Side-chain recognition between a minibinder and an HpcH/HpaI aldolase family protein

The target is the HpcH/HpaI aldolase/citrate lyase domain-containing protein from Collinsella.

Target sequence: METTARGDVPKTLQTIAYISIPKSADLEFLLWDLQDAIAAYAQISGTALPHPVDLEADDAGSVAGTADGIVFAVEDAPNDEAMAPIEQVLDRFGGAGTRAYVVAQADIGGLERAHELVVRLRAACDLRGLSWCGGVVACTGSGIAALRHSPRMGLLRRPFSEAMDKLVGAVRMGCSVEHAQRLGGGNAANVDADGMVCAEPAVPAPIWRGVLKRLGAHAQTKI

Starting minibinder sequence: SGYFTEDTALEYLYGPKDDHPSLKAKVKKDSAGDNYSDAQLDMIVDVVLQVRKKANMSIEESEKQ

In silico complex, binder last:
């Protein structure tokens, strides 16, 4: 069945909430990367940035219901207990037309399980009247924050940065990832049935895990 | 065994200064059972060399302070 998502009508987003669930260095890095890229594109094009909403601030609950979009970063955890905190956050958004985007961190080779999580996330968003817009599955494994100082389009980050750029396009247009790819001349065939773009490391898993371990062991502690 | 493991990867990532062709030959030999393409071998070697350089710069910066 072909479904027209509410996110297939572009909408300039005035306010966007960004949140990691749970709070982790890796999820915060992935959200930081997205926000940094959105800011760079807005600067280049001379367009205004959406106003961010800090859901982790003491009074964030009082403004969450006015956000035009939410971007939530989640882990593909080994058990279903991960859904309750996510659902508690989603309960704070009550508006038809609020765009919901996700960044799902998965393990290397964990794409099938990540897709199962995405189905549940989409259902949770649909149940609450949020407009599911898709996002990125980043098969980084644990430790991706070690790449914070690596060049964004360098050998290590490029697959994830390219996937994030597709999400950047969707957020900037205020529509689904699938629709943004069609409108922007991208290849919508790389967007799966749930509106997700999947990214995997450029090198085999043993090398990749070693890389994150090596760079994480020498990373600075303050950031 | 001829298959690439994380322990082998760590040996390369902490390894001495090699040039690209020398490291590529070593990776190819140590991973013969994995049947990596020439392009995959080049990417593995490029990544190892980049990570060695970045990690060594980090140590040098720390020692200056």
């Amino acid at each position: 069945m072909e479904t027209t998502a509410r996110g297939d009508v572009p909408k300039t987003l005035q306010t966007i909430a960004y949140i990691s669930i749970p709070k982790s260095a890796d999820l915060e890095f992935l959200l930081w990367d997205l926000q940094d890229a959105i800011a760079a594109y807005a600067q280049i094009s001379g367009t205004a940035l959406p106003h961010p909403v800090d859901l982790e601030a003491d009074d964030a609950g009082s403004v969450a219901g006015t956000a035009d979009g939410i971007v939530f970063a989640v882990e593909d955890a080994p058990n279903d207990e991960a859904m309750a905190p996510i659902e508690q956050v989603l309960d704070r958004f009550g508006g038809a037309g609020t765009r919901a985007y996700v960044v799902a961190q998965a393990d290397i080779g964990g794409l099938e399980r990540a897709h199962e999580l995405v189905v549940r996330l989409r259902a949770a968003c649909d149940l609450r009247g949020l407009s599911w817009c898709g996002g990125v599955v980043a098969c980084t494994g644990s430790g991706i924050a070690a790449l914070r100082h690596s060049p964004r389009m360098g050998l290590l980050r490029r697959p994830f940065s390219e996937a994030m750029d597709k999400l950047v396009g969707a957020v900037r247009m205020g529509c689904s990832v699938e629709h943004a790819q069609r409108l922007g001349g991208g290849n919508a065939a790389n967007v799966d049935a749930d509106g997700m773009v999947c990214a995997e490391p450029a090198v085999p898993a043993p090398i990749w895990r070693g890389v994150l371990k090596r760079l994480g062991a020498h990373a600075q502690t303050k950031i | 065994s001829g298959y690439f493991t994380e322990d082998t990867a760590l040996e390369y990532l902490y390894g001495p200064k090699d040039d690209h062709p020398s490291l590529k030959a070593k990776v190819k030999k140590d991973s013969a059972g994995d049947n990596y393409s020439d392009a995959q071998l080049d990417m593995i070697v490029d990544v190892v060399l980049q990570v060695r350089k970045k990690a060594n710069m980090s140590i040098e910066e720390s020692e200056k302070q």

All structures and binding outcomes described here are computed predictions, not measurements.

The first mutant of the binder, p.Gly33Phe, is predicted to lower affinity relative to the starting design. Gly33 lies in a binder loop without lasting contact with the target, and with phenylalanine there the complex cannot be modelled reliably. Glycine permits backbone shapes that larger residues resist, but no lost contact explains the result. The starting design remains the incumbent, the best design so far and the parent of the next mutant.

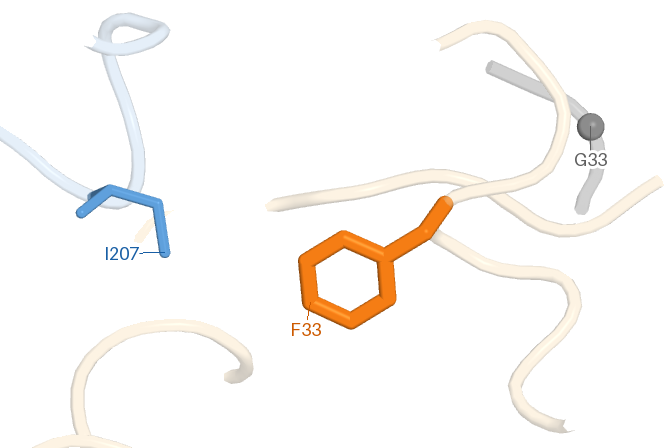
The p.Gly33Phe mutant is overlaid on the earlier pose near target Ile207, with the old residue in gray, the new in orange and the target in blue. Only one of the repeated predictions is pictured each time, with dashes for its possible hydrogen bonds; the description keeps to bonds found in a majority of the models.

For p.Lys54Met, the predicted effect on binding is favorable. In binder helix 3, Lys54 lies against target His149 and hydrogen-bonds to its backbone. Methionine instead meets target Ser150 and Leu215, while binder Val51 gains contact with target Leu156. A long, uncharged side chain apparently suits this partly hydrophobic site well enough to repay the lost hydrogen bond. The mutant becomes the incumbent.

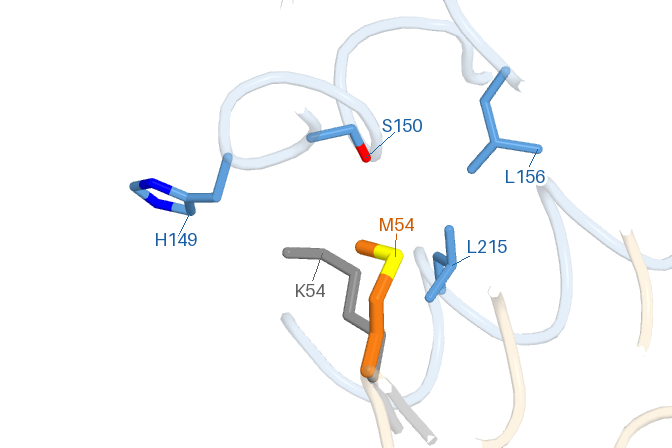
The p.Lys54Met site is shown with target His149, Ser150, Leu156 and Leu215.

For binding to the target, p.Glu6Arg is predicted to be very harmful. Glu6, in binder helix 1, rests against target Arg209 and forms a salt bridge with target Lys213. The mutant has no dependable bound arrangement. Reversing the charge probably turns attraction to these basic residues into repulsion, and Glu6 is retained.

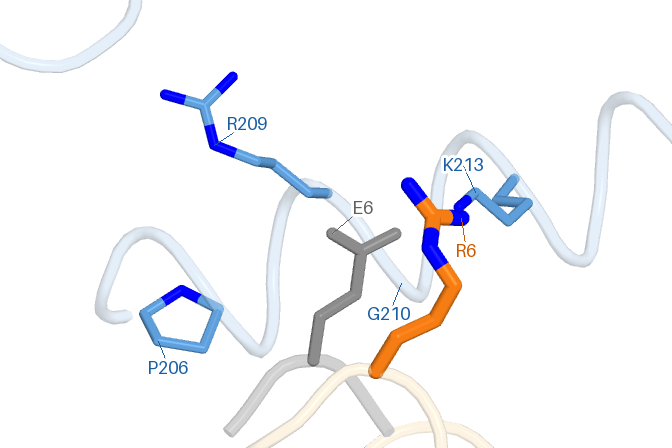
The p.Glu6Arg mutant is overlaid on the earlier pose beside target Pro206, Arg209, Gly210 and Lys213.

Mutant p.Phe4Tyr is classed as affinity-lowering in the predictions. From a binder loop, Phe4 contacts target Ile207. Tyrosine keeps that contact and also reaches target Pro206, so the contacts alone do not explain the decline. Its hydroxyl may be costly to strip of water beside these nonpolar residues. The incumbent stands.

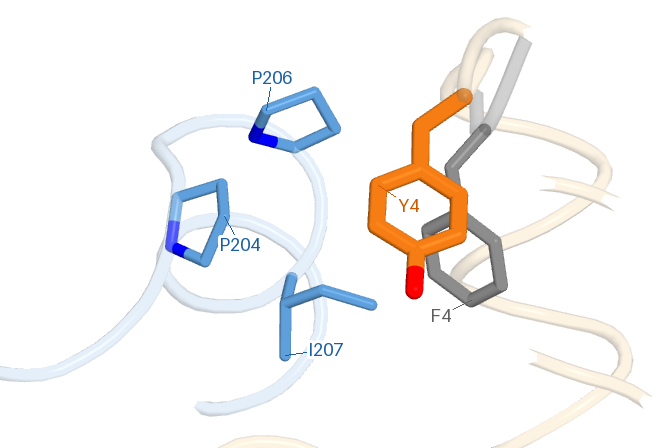
The p.Phe4Tyr site is shown with target Pro204, Pro206 and Ile207.

For p.Gly33Phe, now made in the design carrying Met54, the computed effect is favorable. Neither residue at this loop position holds a steady contact with the target. Elsewhere, however, binder Phe4 gains target Pro206 and binder Ile59 gains target His218, which suggests an indirect effect on how the binder sits. The mutation is carried forward, although its opposite outcomes in two backgrounds argue against a general preference for phenylalanine here.

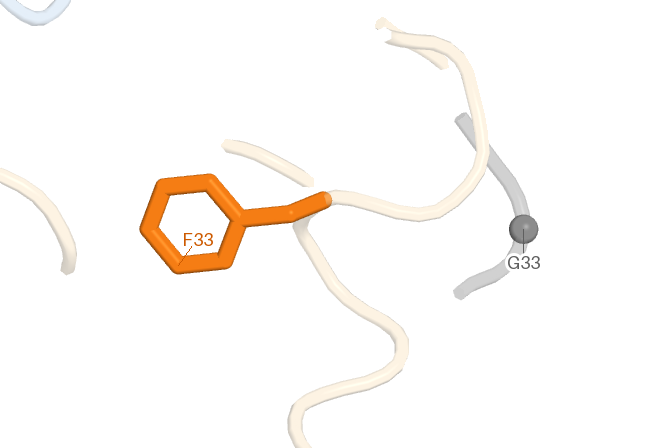
The p.Gly33Phe site is shown with the previous binder superposed on the new pose.

Binding is expected to benefit from p.Ser62Leu. In binder helix 4, Ser62 touches target Lys222, whereas leucine lies against target His149. Binder Ile59 also moves to His149, leaving target His218. That histidine loses its hydrogen bond to binder Ser58 but gains backbone hydrogen bonds with binder Met54 and Met57. Leucine plausibly gives the His149 ring a broader nonpolar partner and helps reseat this end of the binder. This mutant is the new incumbent.

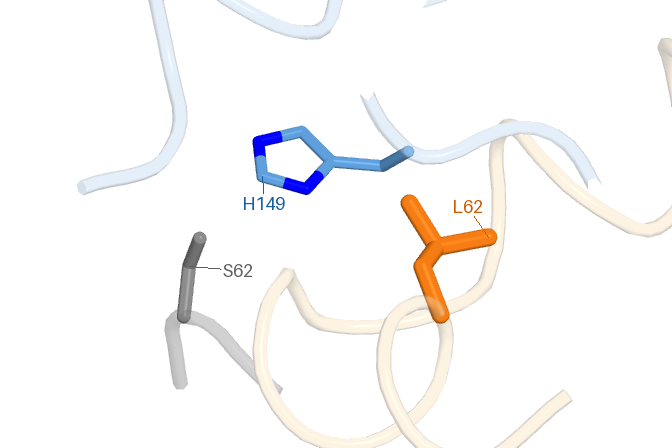
The p.Ser62Leu site is shown beside target His149, with the previous binder superposed on the new pose.

Mutant p.Met54Gln is predicted to be affinity-lowering. Glutamine preserves methionine's contacts with target Ser150 and Leu215 and adds a hydrogen bond to Ser150, but the backbone bond to target His218 disappears. Packing also thins along binder helix 3, where Met43, Ile44 and Val51 lose target Ala202, Val203 and Leu156, respectively. The polar amide seems a poor substitute for the thioether despite its similar reach, and Met54 stays.

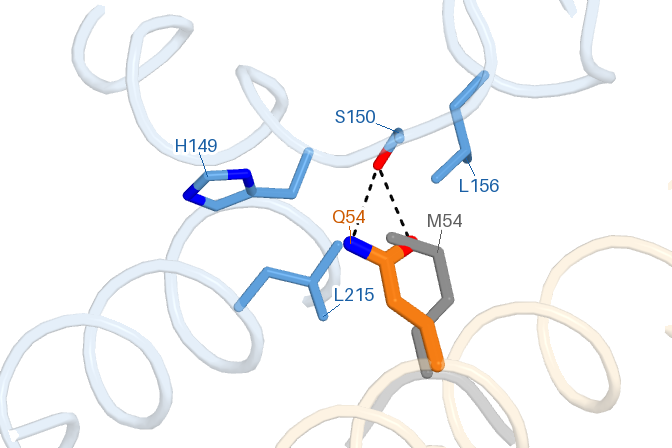
The p.Met54Gln site is shown with target His149, Ser150, Leu156 and Leu215.

For p.Leu13Glu + p.Leu62Met, the prediction is strongly unfavorable. In the incumbent, Leu13 of helix 1 covers target Gly210, Val211 and Arg214, and Leu62 meets target His149. The mutant cannot be placed on the target with confidence. Burying a carboxylate against glycine and valine seems a likelier cause than the conservative change at position 62, but the two are not tested separately. Neither is kept.

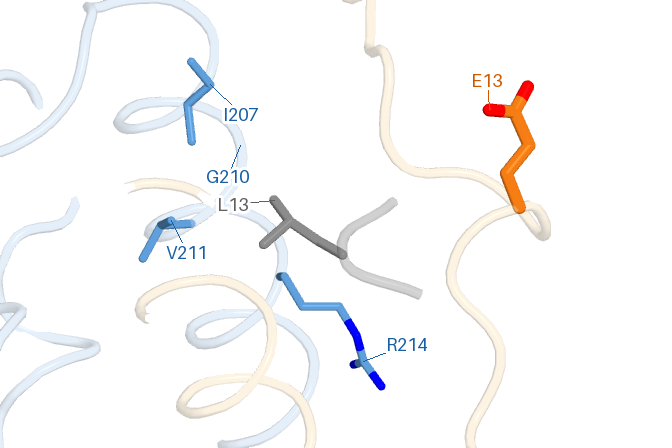
The p.Leu13Glu site is overlaid on the earlier pose with target Ile207, Gly210, Val211 and Arg214.

For modelled binding, p.Met54Val is harmful. Valine still touches target Leu215 but gives up the contact with target Ser150 and the backbone hydrogen bond to target His218. It is short and branches close to the backbone, a shape that also suits helices less well. Taken with lysine and glutamine, it suggests that this position needs both reach and nonpolar character. The incumbent keeps methionine.

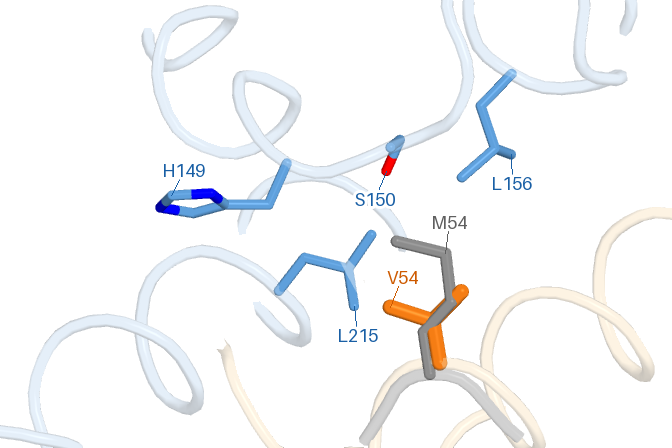
The p.Met54Val site is shown with target His149, Ser150, Leu156 and Leu215.

Mutant p.Phe4Leu + p.Pro21Ala is predicted to enhance affinity. Leucine retains phenylalanine's contacts with target Pro206 and Ile207, and binder Ala9 now reaches Pro206 as well. Position 21, in binder helix 2, has no persistent target contact before or after. The smaller leucine may let helix 1 settle closer, and alanine may steady helix 2, but neither can be credited alone. Both pass into the incumbent.

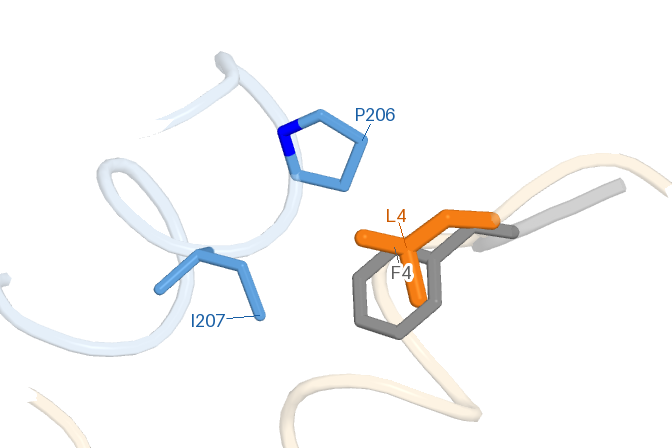
The p.Phe4Leu site is shown with target Pro206 and Ile207.

For p.Tyr36Leu + p.Val47Ile, the computed effect is highly unfavorable. Binder Tyr36 reaches from a loop to target Pro204, while Val47 in helix 3 fits against target Leu156 and Val203. No trustworthy complex emerges for the mutant. Leucine may forfeit a useful pairing of an aromatic ring with proline, or isoleucine may crowd a snug site. The cause is unresolved, and the incumbent is unchanged.

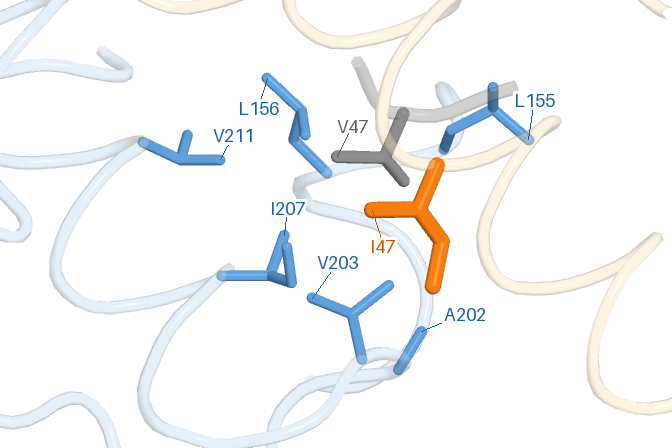
The p.Val47Ile site is overlaid on the earlier pose among target Leu155, Leu156, Ala202, Val203, Ile207 and Val211.

For binding to the target, p.Tyr14Arg + p.Asp46Glu is expected to be of little consequence. Tyr14 in binder helix 1 leans on target Arg214, which the new arginine only grazes. Either acid at position 46 in helix 3 merely brushes target Leu155, and binder Glu6 gains contact with target Arg209. The tyrosine contact may be dispensable, or small gains and losses may cancel. The pair is not adopted.

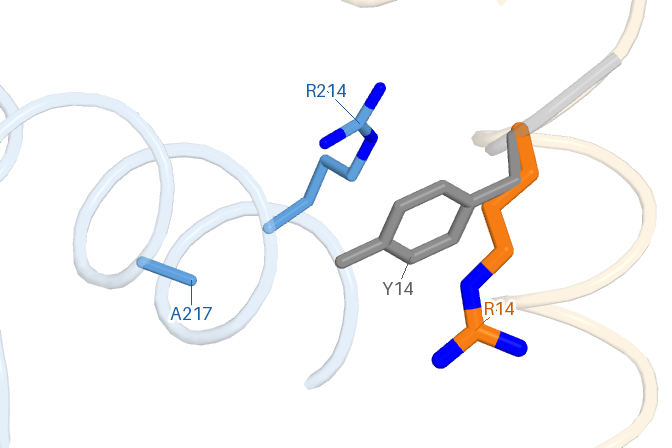
The p.Tyr14Arg site is shown with target Arg214 and Ala217.

Mutant p.Glu6Phe is predicted to lower affinity sharply. In the present incumbent, Glu6 only skims target Pro206, Arg209, Gly210 and Lys213. Phenylalanine presses against target Gly210 and Val211, the surface that binder Leu13 normally occupies, and may disturb the seating of helix 1. Since arginine also fares badly, the acid probably helps by complementing the nearby positive charges, even without tight contact. Glu6 remains.

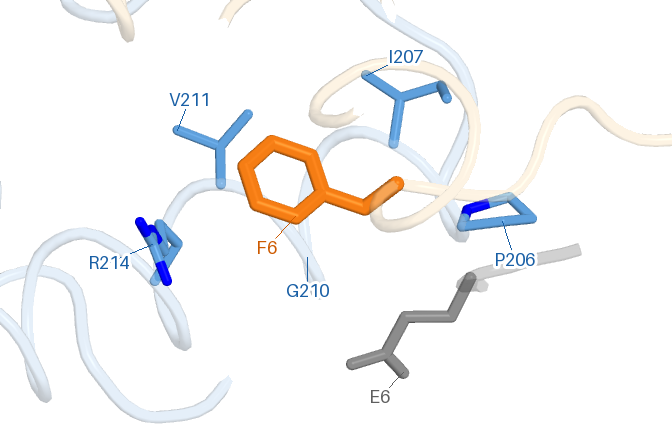
The p.Glu6Phe site is shown with target Pro206, Ile207, Gly210, Val211 and Arg214, with the previous binder superposed on the new pose.

For p.Phe33Glu + p.Ala55Arg, the predicted effect is very unfavorable. In the incumbent, loop residue Phe33 lightly touches target Ile207, and Ala55 in helix 3 makes a backbone hydrogen bond with target His218. The mutant's position on the target is uncertain. Glutamate would bring charge toward a nonpolar patch, while arginine would add bulk and positive charge near target Arg214. Either could be responsible, and both are set aside.

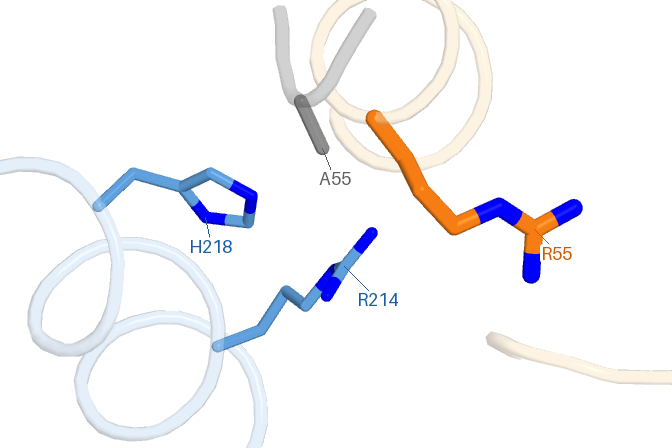
The p.Ala55Arg site is shown with target Arg214 and His218.

For computed binding, p.His20Phe + p.Ala39Lys makes little difference. Positions 20 and 39, in binder helices 2 and 3, form no sustained contact with the target in either design. That probably explains why such large chemical changes are tolerated. The incumbent is retained.

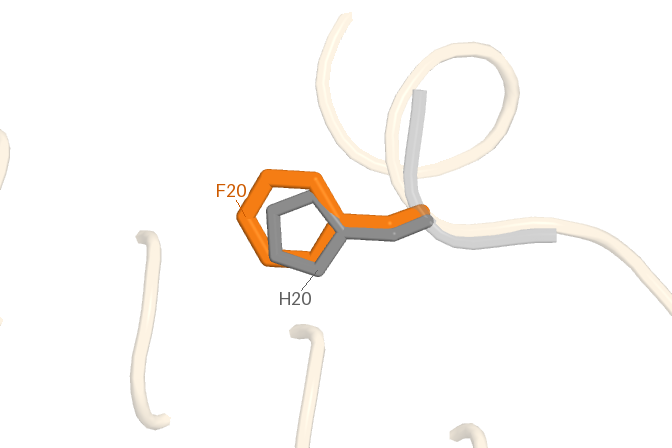
The p.His20Phe site is shown with no target residue close enough to be drawn.

Mutant p.Asn35Gly is predicted to roughly preserve affinity. Neither residue in this binder loop steadily engages the target. Binder Ala9 loses its contact with target Pro206, apparently at little cost. The mutation is not carried forward.

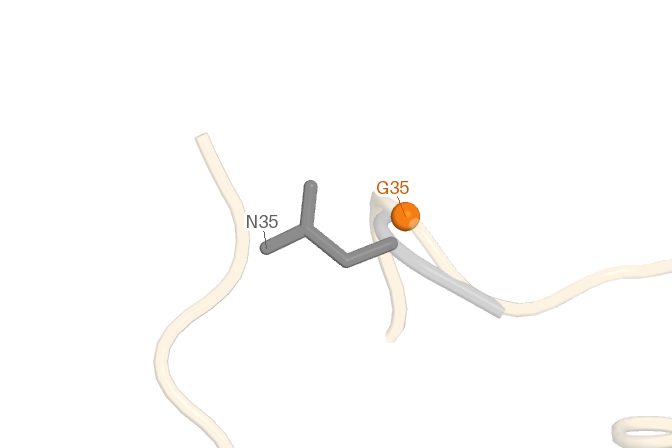
The p.Asn35Gly site is shown with no target residue in drawing range.

For p.Ile44Met + p.Leu62Gln, the modelled effect is strongly unfavorable. Methionine in binder helix 3 meets the same target residues as isoleucine, namely Val203, Pro204 and Ile207, and glutamine in helix 4 still meets target His149. The contacts therefore do not explain the drop. A more flexible side chain at position 44 or a more polar one at 62 might fit the same neighbors less well, but their effects cannot be separated. The incumbent holds.

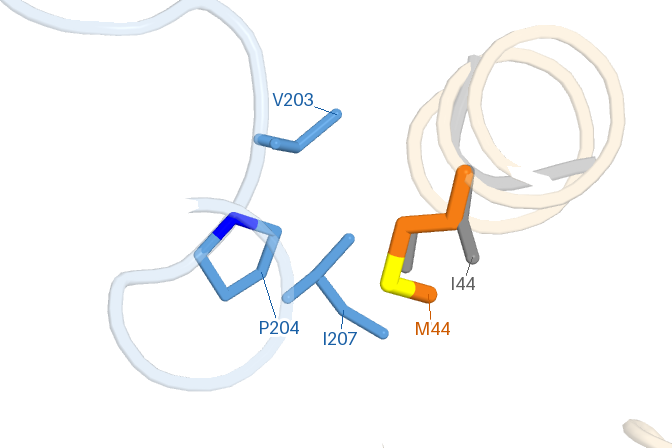
The p.Ile44Met site is shown with target Val203, Pro204 and Ile207.

The best design of the series carries p.Phe4Leu + p.Pro21Ala + p.Gly33Phe + p.Lys54Met + p.Ser62Leu. It ranks far above the starting design in predicted binding, and its interface is modelled with confidence.

Final sequence: SGYLTEDTALEYLYGPKDDHASLKAKVKKDSAFDNYSDAQLDMIVDVVLQVRKMANMSIEELEKQ

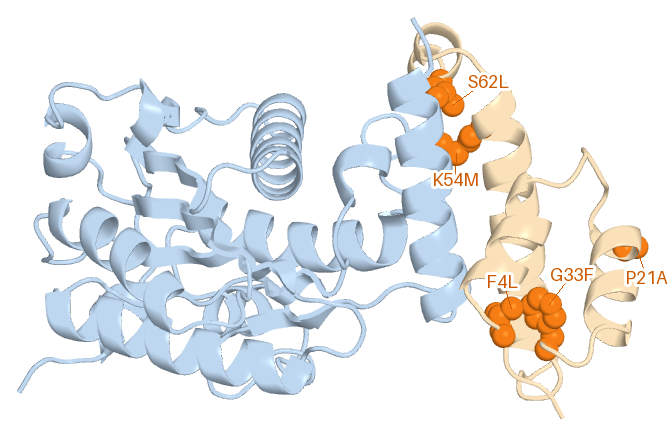
The final complex is shown with the target in pale blue, the binder in pale orange and the side chains that differ from the start as orange spheres.

The predictions favor a binder that lays nonpolar side chains over the target surface from Ala202 to Leu215 and over neighboring Leu156. Binder Leu4 and Ala9 cover target Pro206 and Ile207, while binder Leu10 and Leu13 meet at target Gly210. Binder Tyr36 rests on target Pro204, and Met43, Ile44, Val47 and Val51 supply the hydrophobic face of helix 3. The evidence for keeping Leu13, Tyr36, Ile44 and Val47 comes from paired mutations, as does that for choosing Leu4 and Ala21, so their individual importance is inferred.

Around this core, the predictions favor an acid at binder position 6 near target Arg209 and Lys213, a long nonpolar methionine at 54 spanning target Ser150 and Leu215, and leucine at 62 against target His149. Binder Ile59 and Glu63 also contact that histidine, while binder Ala55 and Met57 hold target His218 through backbone hydrogen bonds. Binder Phe33 helps only in the background containing Met54, apparently indirectly, and the changes tried at 14, 20, 35, 39 and 46 matter little.

The predictions disfavor a basic or aromatic residue at binder position 6, tyrosine at 4, and a charged, polar or short side chain at 54. Less directly, they caution against new charges at 13, 33 and 55. An added contact or hydrogen bond is not enough to improve predicted binding when the side chain's shape or polarity suits its surroundings poorly.